Biochemist: The site on this target, an alpha/beta fold hydrolase from Bacillaceae, combines hydrophobic side chains on strands with polar, partly charged loops. A binder has to cover the former without stranding hydrogen-bonding groups on the latter. We begin with these sequences.

Target: MKQTEIILPHYNKNEWLAASFTIPTNIHAILIVCHGLTGNKTGPQMFQKSLAKWLAEEQILVVRFDFRGSGDSSGIFYQTNFKEMITDTELVTNYIQKQYPNKKIFYSGLSIGAIVSTIVAIKKNAPGNIIISSDLAEGTFGTTTQTIRNGEFYLCKRFWEERSSINIRNMLKESSIKSKLFFGEKDSKVKKAAKDMNSILSSKSYKDMDHLFGDYKTRKKLAKDVAEFIKSCLEGL

Starting nanobody: QVQLVESGGGLVQAGGSLRLSCAASGFTDPIEVAAWYRQAPGKEREWVAAISYSGSSTKYADSVKGRFTISRDNAKNTVYLQMNSLKPEDTAVYYCYVASKNPYWGQGTQVTVSA

This is the structural model for those sequences.
């Protein structure tokens, strides 16, 4: 297994994305990972970084990257919006497609990052889409600049307008991609959403687990279950 | 034909300064972004700083912010890292990174900061 850090020039001349590649000895599939809001490619308590190592043990090349305005990527958090996050994910996709033109590419996302990864998975007709700890909520989220994290961060009205216009469950219903939701049973909003969405995606829950998958053993099981889902999607091709 | 050559590394006492240089040659496309990474013994390679094509956009890892300055001279195709107030924790092999059409890595230069 090899770990590689790179910086990708963005289509906008003075911008870049920071990306991390966890490369197995043999590559059976590729997974592009979208982090959650206010997060980065390492994830809370190294969540995404740890998953990448275990998924690479299952012969999955994992690409983690920071959205513009987050982590080691260029930009400012205030200007984060869904159009930019989708473009960032597509840039990473295009890069990895050039490097591995014959490999199947899967998408995953944590929480709000799952909305971005799902949109891109649908656009790219991915063989599978992994949703972690997201209720894929629809409705009105606001139309003005708002603060989050007790006033520590705020996001401009464009983010909230775009969020309110995304009908992600309907997009999944109308698509043919295979999606699977992974969530902790202590995550009550996501648990309820999983029940509501049982006709449009499959799900797996984890007893005594929270939104961020705080237990190390359960994170390792999550990685194996995600790898199993990826393998089942490849076999259906 | 593409080459990145780092220089300016060495041994320095804590509190001292070093200036790293990375000379780029053999490129047919513009260098769009440049960066410095470092790797301490037994640790993973980590990002230190990045600079955009124009030099107008810079970003630094929290551990070096305020002490290190990345810059570039496009006429010489050279990227610099000015390292001030050096600490023993800064001891590492420092790698130049450049992205144009493709990513490229330098061979690395050793920086050793003694207590």
């Amino acid at each position: 297994m090899k770990q590689t850090e790179i910086i990708l020039p963005h289509y906008n001349k003075n911008e870049w994305l920071a990306a991390s590649f966890t490369i197995p000895t043999n590559i059976h599939a590729i997974l592009i990972v979208c982090h959650g809001l206010t997060g980065n490619k390492t994830g809370p308590q190294m969540f995404q970084k740890s998953l990448a190592k275990w998924l690479a043990e299952e012969q999955i090349l994992v690409v983690r990257f920071d959205f513009r305005g987050s982590g080691d990527s260029s930009g400012i958090f205030y200007q984060t919006n869904f159009k930019e996050m989708i473009t960032d994910t597509e840039l990473v996709t295009n890069y990895i497609q050039k490097q591995y033109p014959n490999k199947k590419i899967f998408y995953s996302g944590l929480s709000i990052g799952a909305i971005v990864s799902t949109i891109v998975a649908i656009k790219k007709n991915a063989p599978g889409n992994i949703i972690i700890s997201s209720d894929l909520a629809e409705g009105t989220f606001g139309t003005t600049t708002q603060t989050i994290r007790n006033g520590e961060f705020y996001l401009c009205k464009r983010f909230w307008e775009e969020r309110s216009s995304i009908n992600i469950r309907n997009m999944l219903k109308e698509s043919s991609i295979k999606s699977k939701l992974f969530f902790g049973e202590k995550d009550s909003k996501v648990k309820k959403a999983a029940k509501d969405m049982n006709s449009i995606l499959s799900s797996k829950s984890y007893k005594d687990m929270d939104h961020l998958f705080g237990d190390y053993k359960t994170r390792k099981k999550l990685a194996k279950d995600v790898a199993e889902f990826i393998k089942s999607c490849l076999e259906g091709l | 034909q593409v080459q990145l050559v780092e220089s300016g590394g060495g041994l320095v006492q804590a509190g001292g300064s070093l200036r790293l240089s990375c000379a780029a040659s053999g490129f047919t496309d513009p260098i769009e972004v440049a960066a410095w990474y470092r790797q301490a013994p037994g640790k993973e390679r980590e990002w230190v700083a990045a600079i955009s094509y124009s030099g107008s956009s810079t970003k630094y890892a929290d551990s070096v912010k305020g002490r290190f300055t990345i810059s570039r001279d496009n006429a010489k195709n050279t990227v610099y890292l000015q390292m001030n107030s050096l600490k023993p924790e800064d001891t590492a092999v420092y790698y130049c990174y450049v992205a144009s059409k493709n990513p490229y890595w330098g061979q690395g230069t050793q920086v050793t900061v003694s207590a």

Structural biologist: Every structure and binding effect here is a computer prediction, not a measurement. Numbering runs sequentially along each chain, without an antibody scheme. Each mutant is built on and compared with the incumbent, the best design so far.

Biochemist: What happens with Ala99 to Leu, in the nanobody's CDR3?

Structural biologist: Predicted binding is sharply reduced. Ala99 rests against the target's Pro9, while the leucine mutant has no reliable docking position. Its branched side chain may fit poorly there, but without a dependable structure that is a guess.

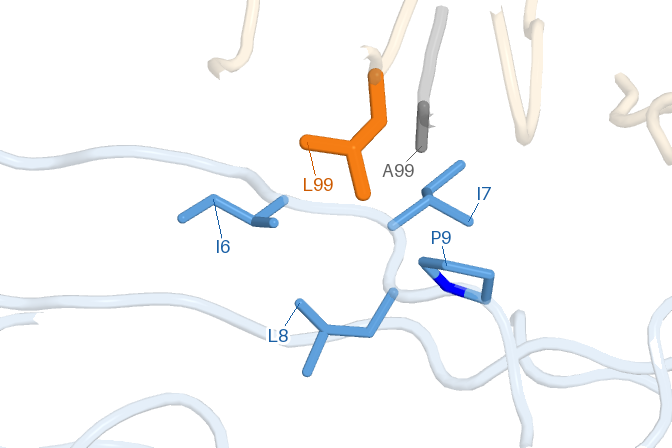
Ala99 to Leu beside target Ile6, Ile7, Leu8 and Pro9, with the old side chain gray, the new one orange and target residues blue, as in every close-up. The close-ups each come from a single predicted structure, whose polar contacts are dashed; the discussion ignores those that don't recur across predictions.

Biochemist: And Tyr97 to Leu, in the same loop?

Structural biologist: The modelled interaction gets weaker. Tyr97 lies against the target's Ile6 and Ile7 and hydrogen-bonds to the Ile7 backbone. Leucine only grazes those residues and Glu5, and the nanobody shifts. The shorter side chain apparently supplies neither the packing nor the polar anchor.

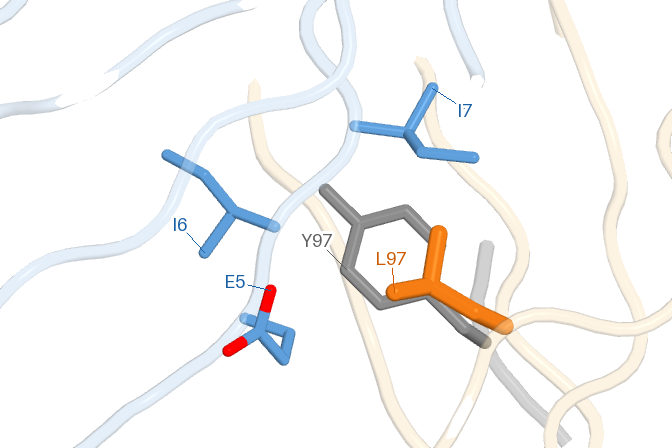
Tyr97 to Leu, with target Glu5, Ile6 and Ile7.

Biochemist: What about Ser54 to Asp, in CDR2?

Structural biologist: Predicted affinity increases, so this mutant becomes the incumbent. Ser54 hydrogen-bonds to the target's Asn14. Aspartate hardly reaches that residue, but the nanobody's Ser56 takes up a bond to it. A negative charge may suit a loop that also holds the target's Lys13, although this exchange of contacts does not establish why.

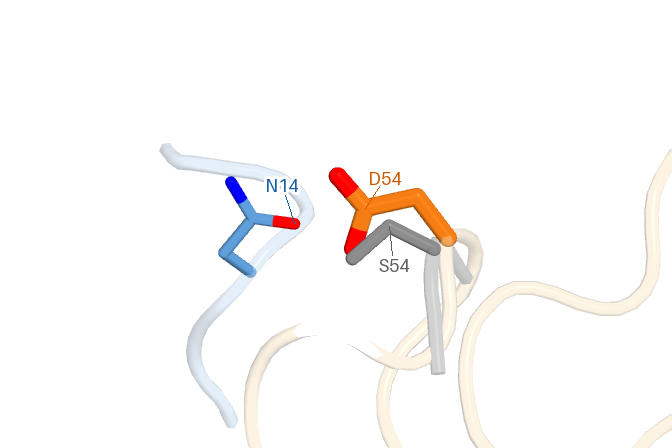
Ser54 to Asp, with target Asn14.

Biochemist: With Asp54 carried forward, how does Ile51 to Phe fare in CDR2?

Structural biologist: It is predicted to bind far worse. Ile51 only brushes the target's Trp16, and the mutant cannot be placed with confidence. This position usually faces a nanobody's core, so a bulky ring might distort the support for CDR2.

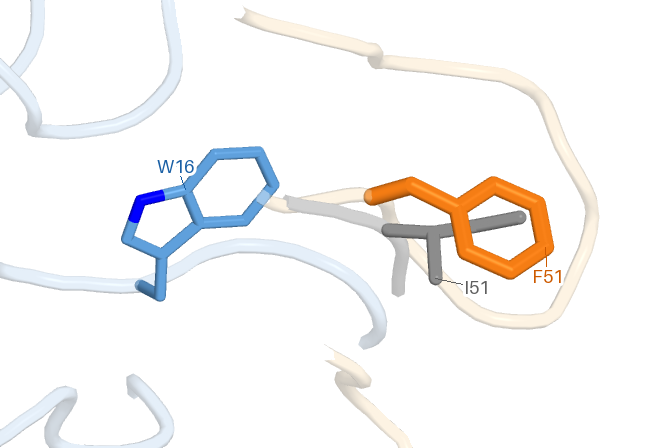
Ile51 to Phe, with target Trp16.

Biochemist: Back in CDR3, what does Tyr97 to Phe do?

Structural biologist: Predicted affinity decreases. Phenylalanine keeps the packing against the target's Ile6 and Ile7, but lacks the hydroxyl and loses the bond to the Ile7 backbone. Since the ring is retained, this suggests that the hydrogen bond contributes in this incumbent.

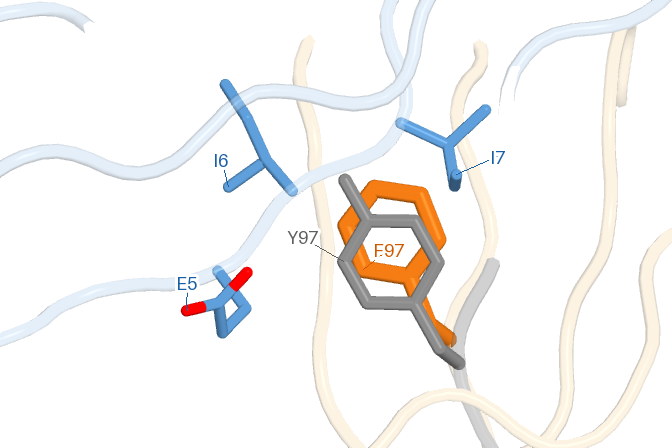
Tyr97 to Phe, with target Glu5, Ile6 and Ile7.

Biochemist: And Pro103 to Arg, further along CDR3?

Structural biologist: The edit is predicted to be very damaging. Pro103 has no consistent contact, whereas arginine reaches the target's Tyr95. Meanwhile CDR2 rearranges around the target's Asn14: Asp54 gains packing and hydrogen bonds there, but Ser56 and Ser57 lose their bonds. Proline restricts the backbone, so its value may lie in shaping CDR3.

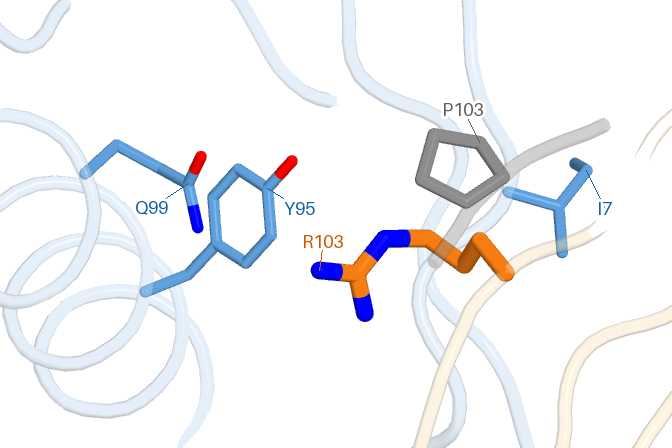
Pro103 to Arg, with target Ile7, Tyr95 and Gln99.

Biochemist: What comes of Ala50 to Met, at the start of CDR2?

Structural biologist: The modelled interaction gets much weaker. Ala50 sits against the target's Trp16, and with methionine no trustworthy arrangement emerges. Plausibly the methyl group leaves room for the indole ring and a longer chain crowds it.

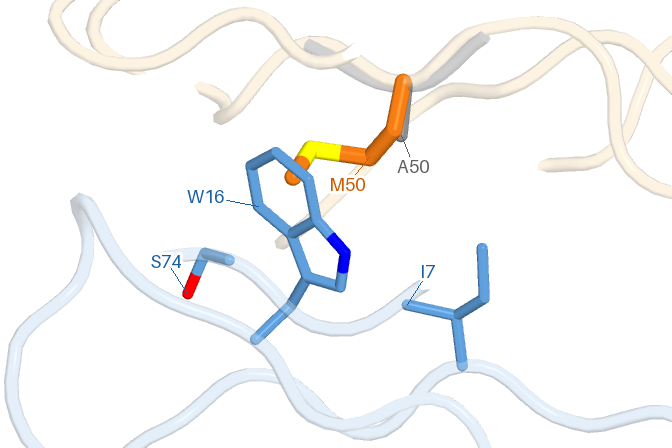
Ala50 to Met, laid onto the earlier design's pose, with target Ile7, Trp16 and Ser74.

Biochemist: How about Ile51 to Leu, next door?

Structural biologist: Predicted binding is greatly reduced. Both isomers just skim the target's Trp16, though Ser56 loses its bond to the target's Asn14. Those contacts hardly explain so large an effect. Taken with the phenylalanine mutant, it suggests that CDR2 depends on isoleucine's particular shape, branched close to the backbone.

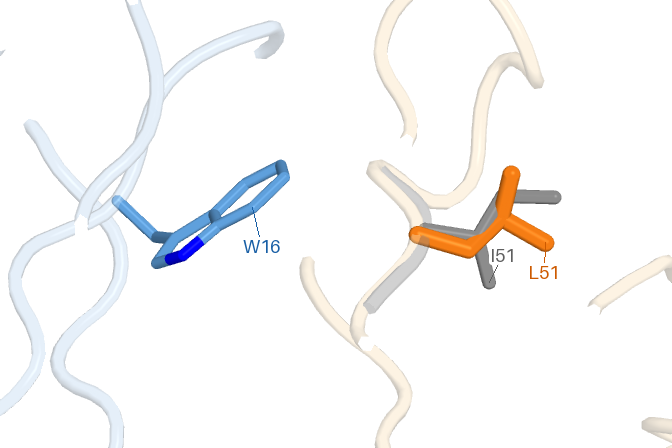
Ile51 to Leu, with target Trp16.

Biochemist: And Lys59 to Ser, at the other end of CDR2?

Structural biologist: That mutant is predicted to bind much worse. Lys59 lies along the target's Trp16 and hydrogen-bonds to the backbone of its Gly71 and Ser73. Lysine suits both jobs, having a hydrocarbon stem and an amino tip. Serine is probably too short for either, though its complex is too uncertain to inspect.

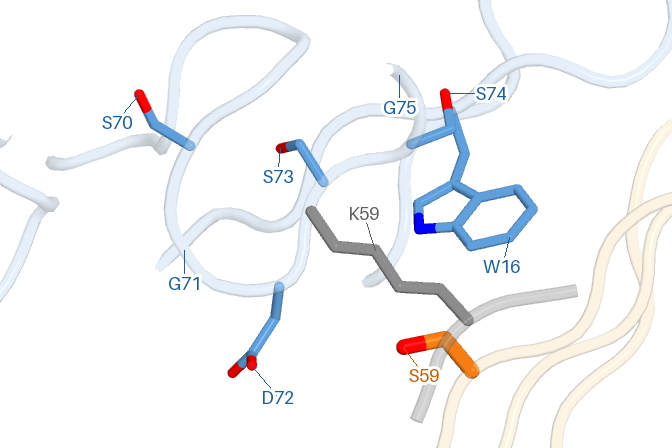
Lys59 to Ser, with target Trp16 and the loop from Ser70 to Gly75.

Biochemist: What is the effect of Tyr53 to Glu, also in CDR2?

Structural biologist: Predicted binding is improved, and this is the new incumbent. Tyr53 makes only glancing contact with the target's Lys13. Glutamate settles against it, and their backbones form a hydrogen bond, while Ser56 lets go of the target's Asn14. The charges are complementary, but no salt bridge appears here, so closer seating of the loop may be the benefit.

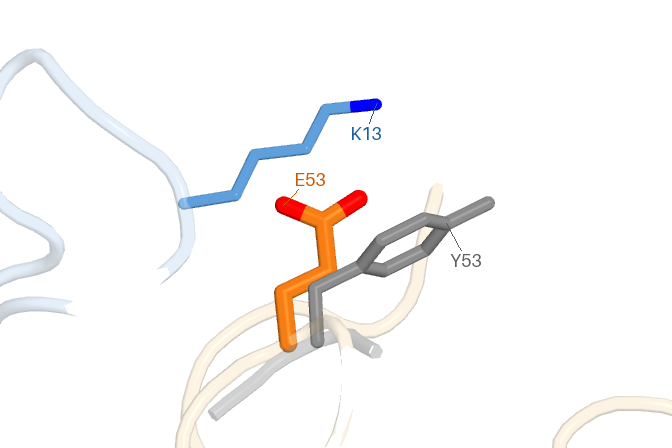
Tyr53 to Glu, with target Lys13.

Biochemist: With Glu53 and Asp54 in place, what about Ala99 to Trp in CDR3?

Structural biologist: The modelled interaction gets stronger, and Trp99 joins the incumbent. Alanine touches only the target's Pro9, whereas tryptophan spreads across its Ile6, Leu8, Pro9 and Tyr95. Ser56 also regains its bond to the target's Asn14. The flat ring probably covers hydrophobic surface that alanine leaves open. Size alone therefore seems not to explain the leucine result, though that mutant had a different CDR2.

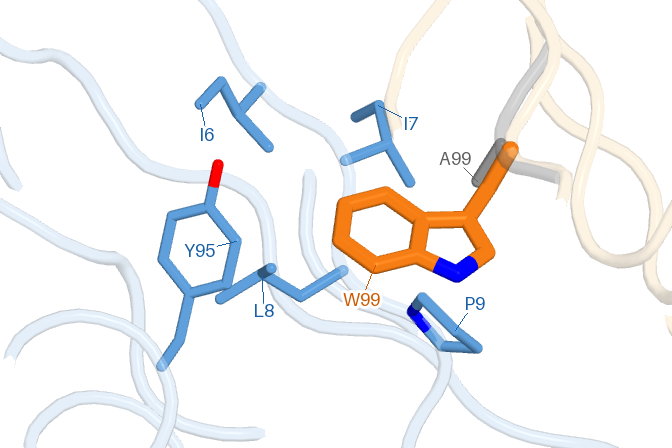
Ala99 to Trp, with target Ile6, Ile7, Leu8, Pro9 and Tyr95.

Biochemist: How does Tyr97 to Arg do on that background?

Structural biologist: Predicted affinity decreases steeply. Arginine hydrogen-bonds to the target's Glu5 backbone, giving up tyrosine's packing on Ile6 and Ile7 and its bond to Ile7. The nanobody's Ala35 and Pro103 move against those isoleucines, while its Glu32 leaves the target's Pro9. A charged group seems poorly suited to this hydrophobic stretch.

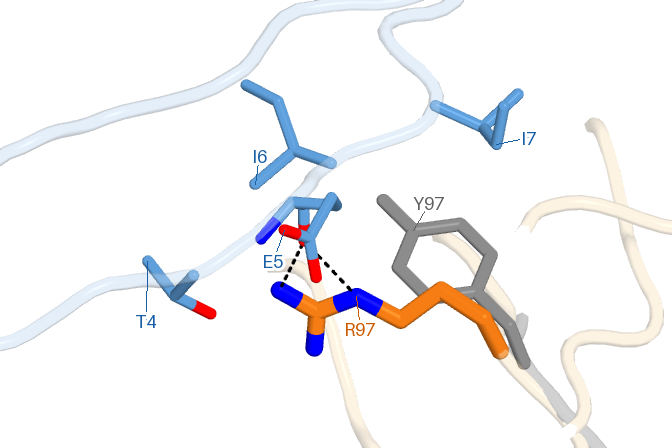
Tyr97 to Arg, with target Thr4, Glu5, Ile6 and Ile7.

Biochemist: And Tyr97 to Leu on the present incumbent?

Structural biologist: Predicted binding is essentially unchanged, and the incumbent stays. Leucine keeps contact with the target's Ile6 only. The nanobody's Tyr37 moves its packing from Ile7 to Ile6 and takes over the bond to the Ile7 backbone, while Ala35 meets Ile7. The Glu32 contact with target Pro9 and the Ser57 bond to target Asn14 disappear. Neighbours apparently compensate for the missing tyrosine, perhaps helped by Trp99, but CDR2 has also changed since the earlier leucine mutant.

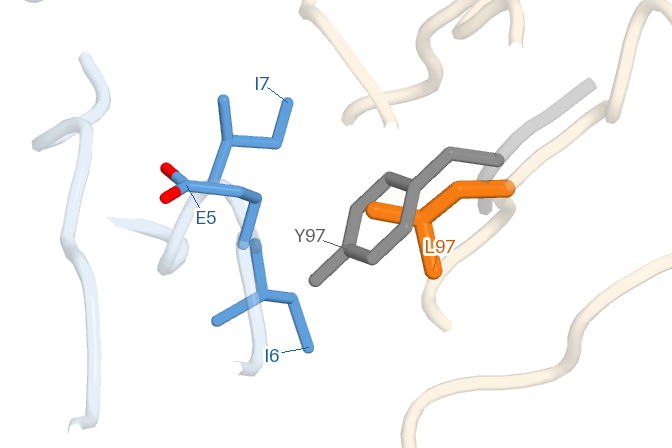
Tyr97 to Leu, with target Glu5, Ile6 and Ile7.

Biochemist: What does Pro103 to Leu give in CDR3?

Structural biologist: It is predicted to bind worse. Proline lightly touches the target's Ile6 and Tyr95. Leucine presses on Ile6, but the nanobody's Trp99 loses that contact, Trp105 leaves target Glu5, and Ser56 releases target Asn14. As with arginine, a local gain comes with losses elsewhere, consistent with proline holding the loop in shape.

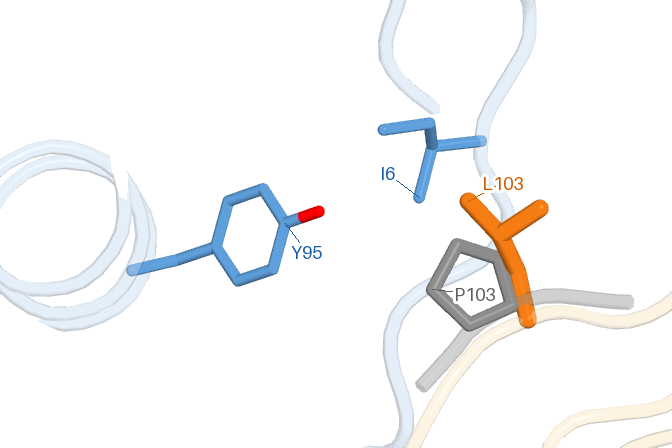
Pro103 to Leu, with target Ile6 and Tyr95.

Biochemist: And Ser52 to Leu, in CDR2?

Structural biologist: This is predicted to be highly damaging. Serine nestles against the target's Asn14, and leucine reaches both Asn14 and Trp16. Although Lys59 gains packing on target Ser73, the nanobody's Val33 loses Trp16 and Ser56 loses its bond to Asn14. The larger side chain seems to intrude on space its neighbours use.

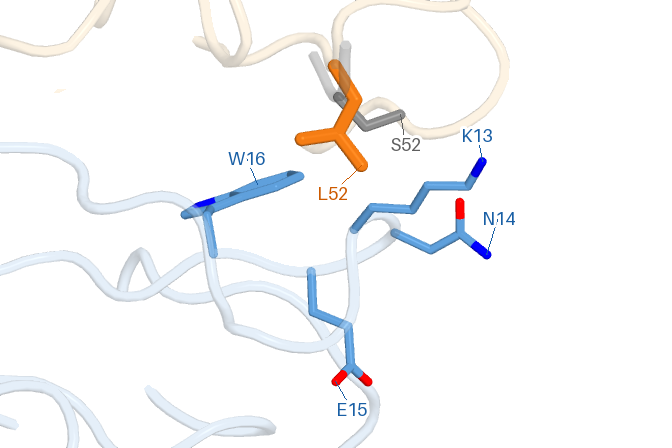
Ser52 to Leu, with target Lys13, Asn14, Glu15 and Trp16.

Biochemist: What about Glu53 to Tyr, restoring the starting residue?

Structural biologist: The edit is predicted to be tolerated, with about the same outcome, so Glu53 stays. In this incumbent glutamate both packs against the target's Lys13 and forms a salt bridge with it. Tyrosine keeps only the packing. The bridge thus seems to add little, and glutamate's earlier advantage appears to depend on the surrounding design.

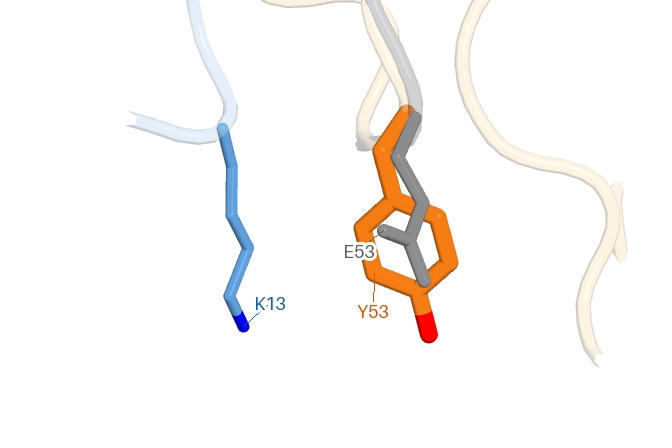
Glu53 to Tyr, with target Lys13.

Biochemist: Which design comes out best overall?

Structural biologist: The one combining Tyr53 to Glu, Ser54 to Asp and Ala99 to Trp. It is predicted to bind far better than the starting nanobody, with a confidently modelled interface.

Its sequence is: QVQLVESGGGLVQAGGSLRLSCAASGFTDPIEVAAWYRQAPGKEREWVAAISEDGSSTKYADSVKGRFTISRDNAKNTVYLQMNSLKPEDTAVYYCYVWSKNPYWGQGTQVTVSA

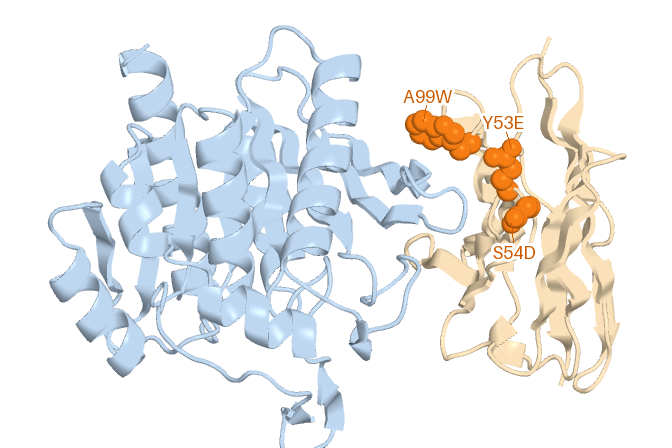
The whole final complex, with the target pale blue, the nanobody pale orange and side chains that differ from the start as orange spheres.

Biochemist: So what does this target want from a binder?

Structural biologist: The predictions favor aromatic cover for the target's hydrophobic strand: Trp99 over Ile6, Leu8, Pro9 and nearby Tyr95, and Tyr97 over Ile6 and Ile7. The Ile7 backbone appears to want a hydrogen-bond partner, which the nanobody's Tyr37 can supply in one setting.

Around the target's Trp16 and Asn14, they favor small residues at binder positions 50 and 52, with Lys59 long enough to reach the target's Gly71 and Ser73 backbone. Asp54 is favored near the Lys13 and Asn14 loop, while position 53 finally accepts glutamate or tyrosine. The nanobody's Glu32, Val33, Trp47, Ser56, Ser57 and Trp105 also contribute contacts, as does its Glu44 salt bridge to target Lys49, but no edit tests them.

The predictions argue against bulk at binder positions 50 and 52, a short side chain at 59, arginine at 97 and leucine at 99. They also favor keeping Ile51 and Pro103, which scarcely meet the target but probably shape the loops that do.